# Fitting a nanobody to the helices of a sigma-70 region 2 domain

How does a binder grip a surface where oily and charged side chains sit side by side? The helices at this site present leucine, isoleucine, valine and aromatic rings, which are favorable to bury, among acids, a lysine and a glutamine, which are costly to strip of water without a polar partner.

The target is an RNA polymerase sigma-70 region 2 domain-containing protein from Paenibacillus, and the binder is a 124-residue nanobody. Every structure and effect described here is a computed prediction, with no binding measurements behind it.

Target sequence: MDTDELIELVRLHGKSIYGFCYKLTGNKEDTDDLYQETFLKAVKLRPKMDASRNPKAFLISIAIRLHDRRAFGRSAVSGCV

Starting nanobody: QVQLQESGGGLVQPGGSLRLSCAASGRTSDFYSEGWFRQAPGKGREFVASISWLLGLTDYTDSVKGRFTISRDNAKNTMYLQMNNLKPEDTATYYCARLDKIMIRRDPSDYDHWGQGTQVTVSS

Numbering runs sequentially along each chain, without an antibody scheme. All changes are in the binder's loops, CDR1, CDR2 and CDR3, and each design is built on and compared with the running best.

## CDR3 and the neighboring loops

Does I to F at position 102, in CDR3, reduce binding to the target?

Result: No, predicted binding rises sharply, and this becomes the running best. The isoleucine rests only against target L40, whereas the phenylalanine reaches L6, F39, L40 and V43. A broad, nonpolar ring seems to fill this hydrophobic patch better. Nearby, binder R105 gains a salt bridge to target E37.

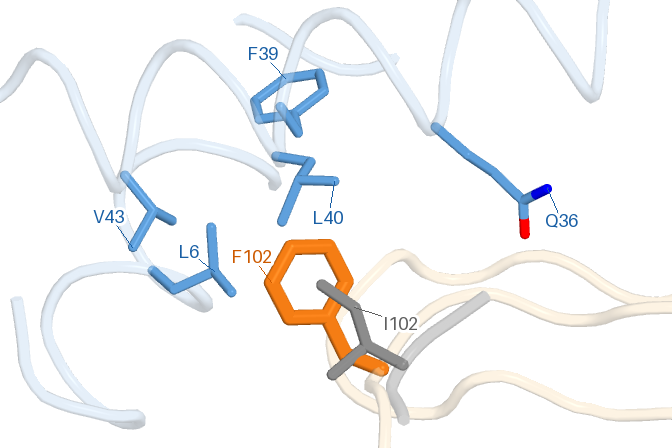
I to F at position 102 beside target L6, F39, L40 and V43, with the old side chain gray, the new one orange and target residues blue. In every panel, a dashed line is a polar contact in that particular model; the text follows the consensus of the predictions, so the two can differ.

Would D to R at position 30 in CDR1, together with L to I at position 55 in CDR2, hurt binding?

Result: Yes, the pair is predicted to hurt badly. Binder D30 lies against target T3, while L55 nestles among Y35, Q36 and F39 and makes a backbone hydrogen bond to Y35. The variant has no reliable modelled placement. The charge reversal, the shifted side-chain branch or both could be responsible.

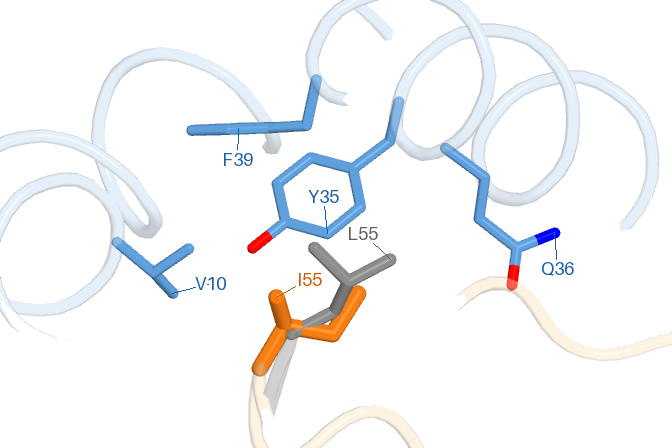
L to I at position 55, overlaid on the earlier design's pose, near target V10, Y35, Q36 and F39.

With I to L at position 104, in CDR3, does the binder hold the target more tightly than the running best?

Result: No, predicted binding is weaker. Leucine keeps the backbone hydrogen bond to target Q36 and adds packing against it. However, binder F102 loses target F39, and the R105 salt bridge disappears. Isoleucine, which branches close to the backbone, may help hold the loop where its neighbors can reach their partners.

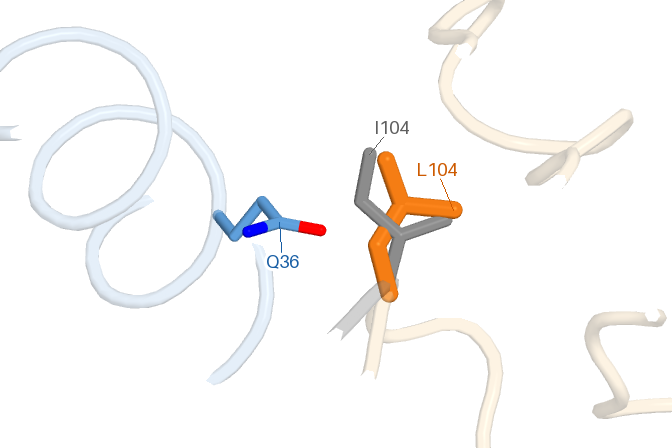
I to L at position 104 next to target Q36.

What happens if we go with W to M at position 53, in CDR2, and I to Y at position 104?

Result: Predicted binding gets much weaker, and the complex no longer models convincingly. Binder W53 has no consistent target contact in the running best, while I104 supplies the backbone bond to Q36. A bulky tyrosine might disturb that bond, or the tryptophan might support its own loop; the two effects cannot be separated.

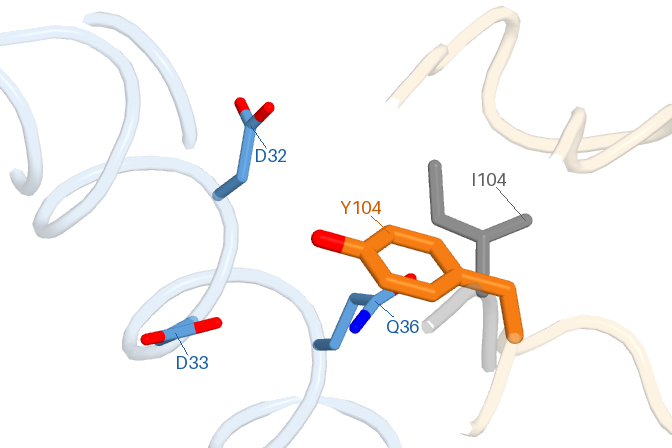
I to Y at position 104 near target D32, D33 and Q36.

Would R to G at position 105, in CDR3, make a stronger or a weaker candidate?

Result: Far weaker, the prediction suggests. The arginine pairs with target E37, and with glycine the binder finds no dependable position. Glycine removes the positive charge and loosens the backbone, and either could matter.

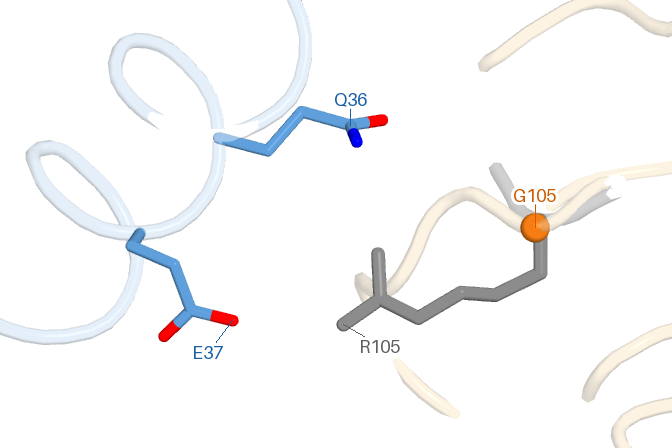
R to G at position 105, overlaid on the earlier design's pose, near target Q36 and E37.

## CDR2 at the target's N-terminal helix

Is L to K at position 54 likely to improve, impair or maintain binding?

Result: It is expected to impair binding severely. The leucine covers target T3, L6 and I7, but lysine keeps only I7. Binder L55 and F102 both lose target F39, picking up L6 and T3 respectively, and binder D59 loses a salt bridge to K28. A charged tip on this oily surface seems to unsettle the wider interface.

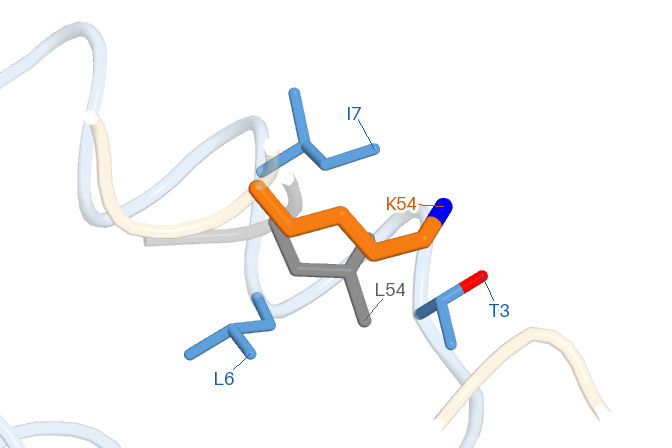
L to K at position 54 beside target T3, L6 and I7.

Does L to N at position 54 reduce binding?

Result: Yes, predicted binding falls steeply. Leucine's packing on target T3, L6 and I7 gives way to an uncertain pose. Asparagine is near leucine in size and uncharged, which suggests that polarity is enough to spoil the fit.

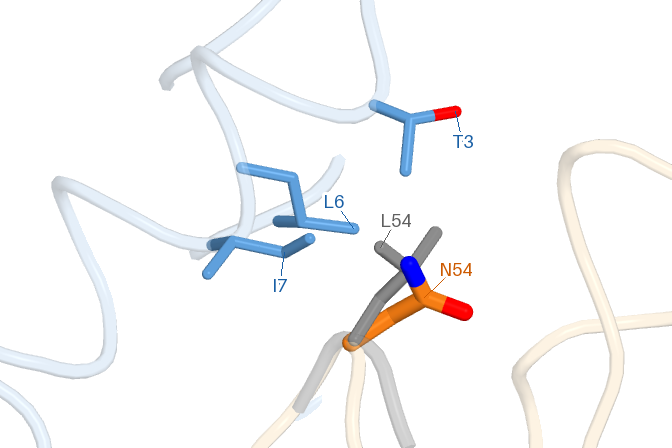
L to N at position 54 beside target T3, L6 and I7.

## CDR3 along the Q36 to L40 stretch

Would R to F at position 105 hurt how the binder sticks?

Result: Yes, it is predicted to hurt a great deal. Phenylalanine cannot form arginine's salt bridge to target E37, and no credible pose emerges. Since a large ring fares poorly just as glycine does, the missing charge is the simplest shared explanation.

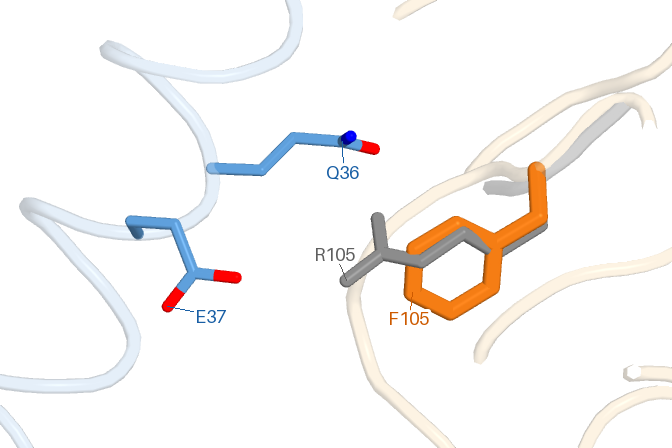
R to F at position 105, overlaid on the earlier design's pose, near target Q36 and E37.

Does the variant with I to N at position 104 bind more tightly than the running best?

Result: No, modelled binding is much weaker, with no settled arrangement. The isoleucine bonds to target Q36 through its backbone, which asparagine could in principle do too. As with leucine, the side chain's influence on loop shape may be what counts.

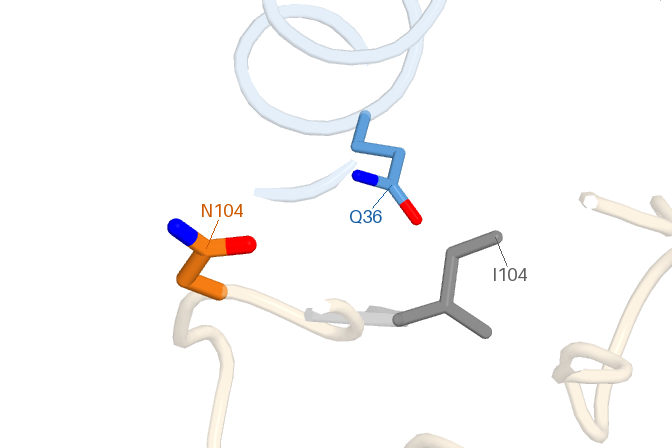
I to N at position 104, overlaid on the earlier design's pose, next to target Q36.

What happens if we go with M to I at position 103, in CDR3?

Result: Predicted binding improves, and the change joins F102 in the running best. Both side chains lie against target Q36 and L40, and the only new contact is between binder F31 and target L6. The contacts say little about the gain, though isoleucine is less flexible than methionine and may steady the loop.

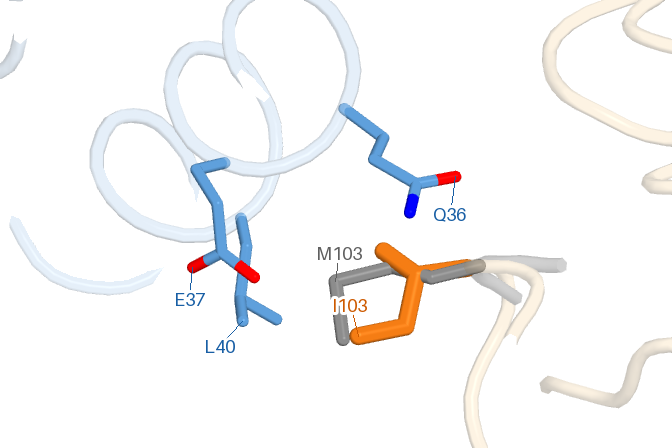
M to I at position 103 near target Q36, E37 and L40.

## CDR1 and CDR3 around target L6

Would F to I at position 31, in CDR1, plus F to Y at position 102 make a stronger or a weaker candidate?

Result: Much weaker, by prediction. Binder F31 touches target D2, T3 and L6, while isoleucine makes no lasting contact. At 102, tyrosine keeps L40 but lets go of L6, F39 and V43. Its hydroxyl may suit that nonpolar patch poorly, but this design cannot divide the blame.

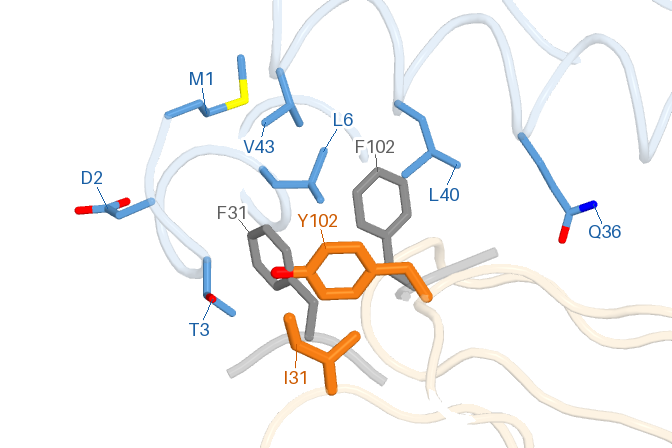
F to Y at position 102 and F to I at position 31, with target D2, T3, L6, L40 and V43.

Are F to L at position 31 and I to A at position 103 likely to improve, impair or maintain binding?

Result: Predicted binding stays about the same, so the running best stands. Leucine keeps target T3 and L6 but not D2, and alanine still meets Q36 and L40. Binder D30 gains contact with T3, while L55 loses its backbone bond to Y35. Both positions seem to accept smaller nonpolar residues, unless their effects cancel.

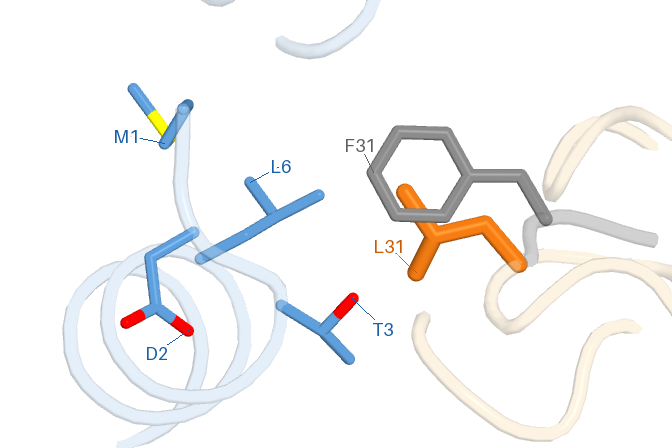
F to L at position 31 near target M1, D2, T3 and L6.

## CDR2 at the tyrosine pair

Does L to T at position 57 reduce binding?

Result: Yes, the predicted loss is large. The leucine sits among target Y18, D32, Y35 and Q36, and with threonine the binder cannot be placed with confidence. A shorter, more polar side chain probably covers the tyrosine rings poorly.

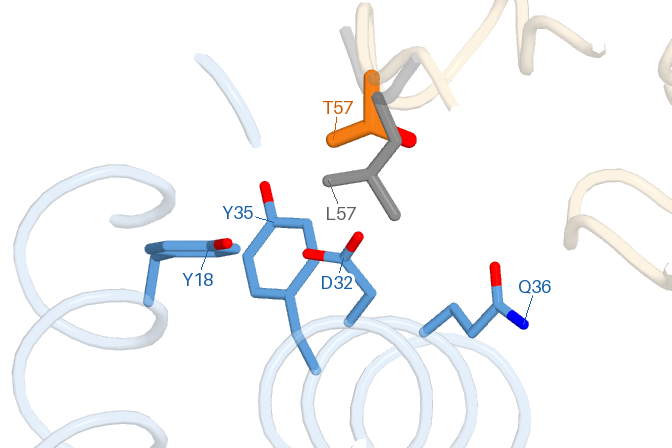
L to T at position 57, overlaid on the earlier design's pose, with target Y18, D32, Y35 and Q36.

Would L to Q at position 57 hurt binding?

Result: Yes, it is expected to hurt severely. Glutamine holds on to target Y35 but loses Y18, D32 and Q36. It has the length that threonine lacks, so this spot appears to need a nonpolar surface despite its polar neighbors.

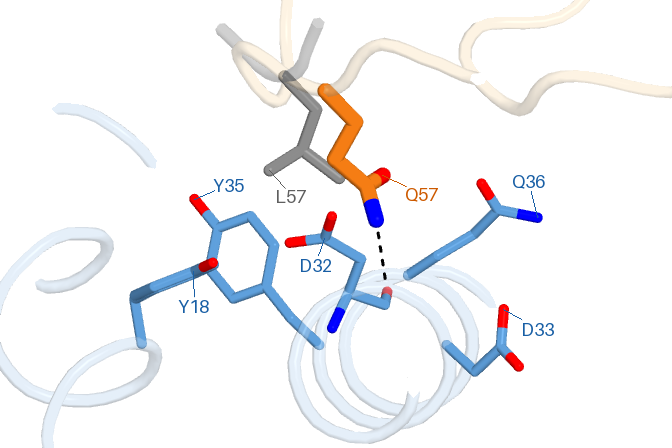
L to Q at position 57 among target Y18, D32, Y35 and Q36.

## Position 58 and the CDR3 ring

With T to Y at position 58, in CDR2, and F to N at position 102, does the binder hold more tightly than the running best?

Result: No, predicted binding is far weaker and the pose is unresolved. Binder T58 makes a backbone hydrogen bond to target K28, and F102 fills the patch of L6, F39, L40 and V43. A small amide is a plausible mismatch for that patch, though the tyrosine may also contribute.

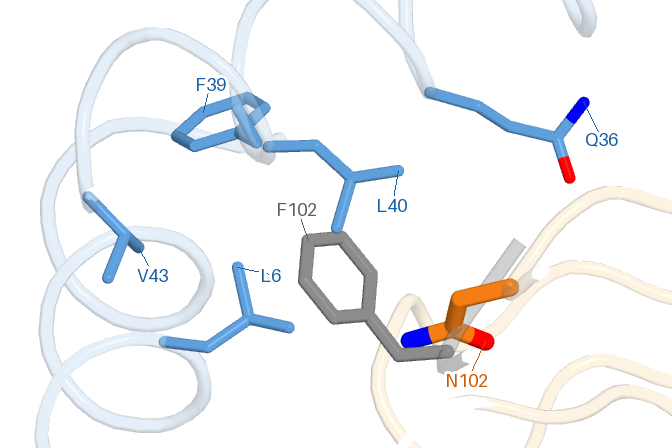
F to N at position 102 beside target L6, F39, L40 and V43.

What happens if we go with T to I at position 58 and F to Y at position 102?

Result: Predicted binding gets much weaker. Isoleucine preserves the backbone bond to target K28. Tyrosine keeps L6 and L40 but loses F39 and V43, and binder F31 slips off L6. Both designs with Y102 lose F39 and V43, which casts suspicion on the hydroxyl, although neither tests it alone.

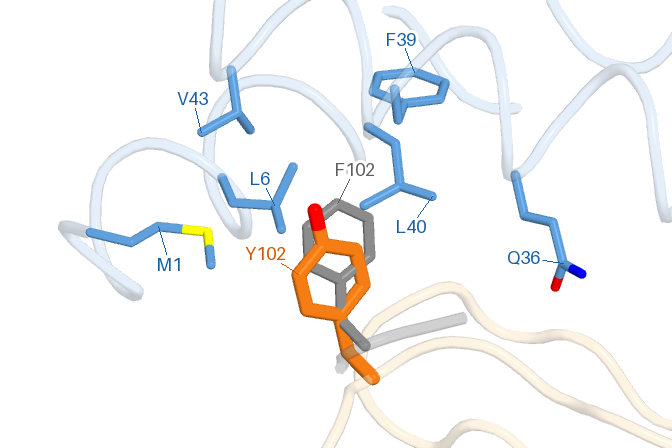
F to Y at position 102 beside target L6, F39, L40 and V43.

## CDR1 at target T3

Would D to E at position 30 with F to I at position 31 make a stronger or a weaker candidate?

Result: Stronger, the prediction indicates, and both changes enter the running best. The aspartate only grazes target T3, whereas the longer glutamate hydrogen-bonds to it. Isoleucine keeps T3 but gives up D2 and L6, and binder L55 loses its backbone bond to Y35. The new bond may outweigh those losses, but the credit belongs to the pair. This also suggests that I31 alone does not explain the earlier drop alongside Y102.

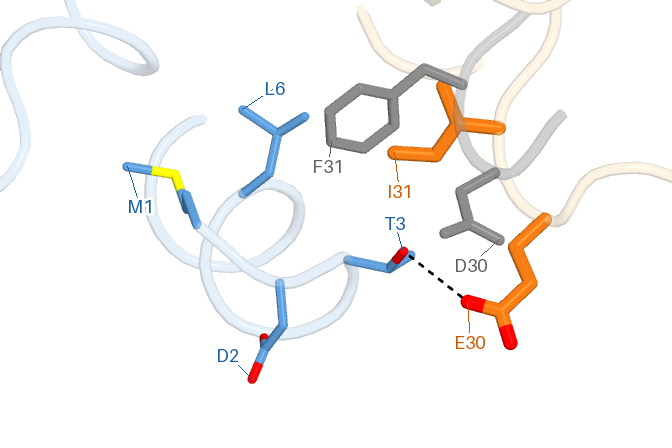
F to I at position 31 and D to E at position 30 near target M1, D2, T3 and L6.

## The CDR2 leucines

Is L to S at position 54 likely to improve, impair or maintain binding?

Result: It is predicted to impair binding heavily. The leucine now spans target L6, I7 and V10, and serine retains only L6. Binder L55 trades V10 for L6 and regains its bond to Y35, and L57 picks up Q36, but E30 and I31 both lose T3. Like lysine and asparagine, serine seems unable to replace the hydrophobic cover.

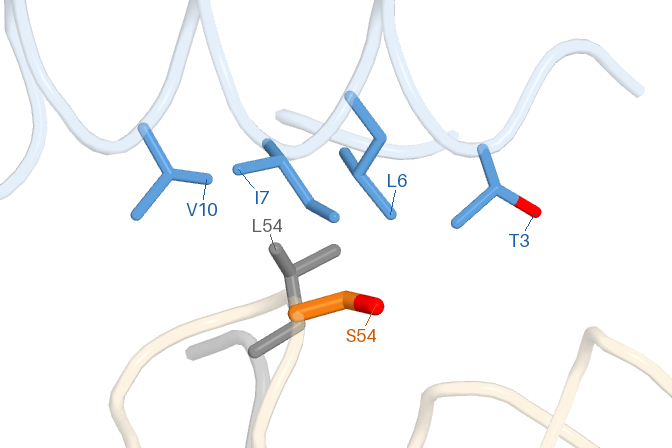
L to S at position 54 beside target T3, L6, I7 and V10.

Does L to F at position 57, together with T to S at position 58, reduce binding?

Result: Yes, predicted binding drops sharply. Serine keeps the backbone bond to target K28. Phenylalanine retains D32 and Y35 but exchanges Y18 for Q36. The ring may be the wrong shape to sit against both tyrosines, though an effect of serine cannot be excluded.

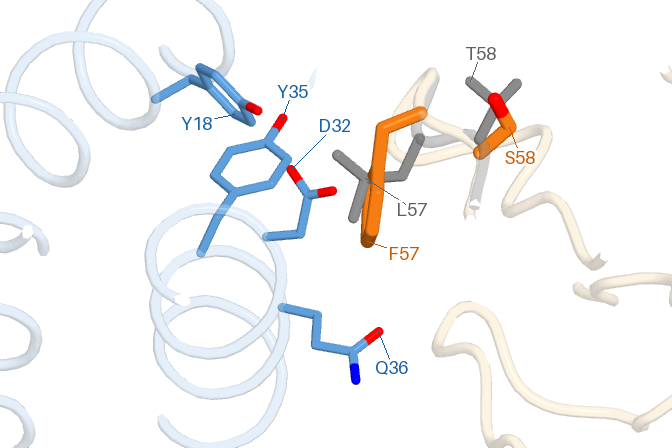
L to F at position 57 and T to S at position 58 near target Y18, D32, Y35 and Q36.

## The whole interface

The best design overall carries D to E at position 30, F to I at position 31, I to F at position 102 and M to I at position 103. It is predicted to bind far better than the starting nanobody, with a confidently modelled interface.

Final nanobody: QVQLQESGGGLVQPGGSLRLSCAASGRTSEIYSEGWFRQAPGKGREFVASISWLLGLTDYTDSVKGRFTISRDNAKNTMYLQMNNLKPEDTATYYCARLDKFIIRRDPSDYDHWGQGTQVTVSS

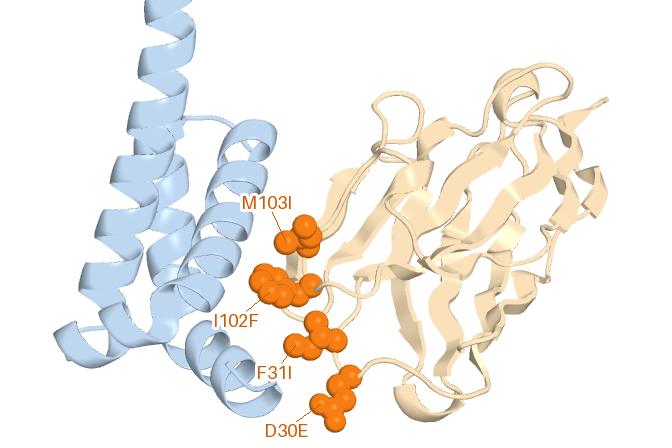
The final complex, with the target pale blue, the binder pale orange and side chains that differ from the start as orange spheres.

## What this target wants

The predictions favor well-fitted nonpolar side chains at the heart of the interface: phenylalanine at binder position 102 against target L6, F39, L40 and V43, leucine at 54 over L6, I7 and V10, and leucine at 57 against Y18 and Y35. Binder L55 lies on V10, Y35, Q36 and F39 and is worth keeping, though it is never changed alone.

Around that core, they favor arginine at 105 for target E37, isoleucine at 104 with its backbone bond to Q36, and threonine at 58 with its backbone bond to K28. Glutamate at 30, paired with isoleucine at 31, suits target T3. Positions 31 and 103 look more forgiving among nonpolar residues, with isoleucine preferred to methionine at 103.

The predictions argue against polar residues at 54 and 57, removing the charge at 105, and probably a hydroxyl or amide at 102. Even similar-looking swaps deserve caution, since a change such as leucine at 104 can keep its own contacts while costing its neighbors theirs.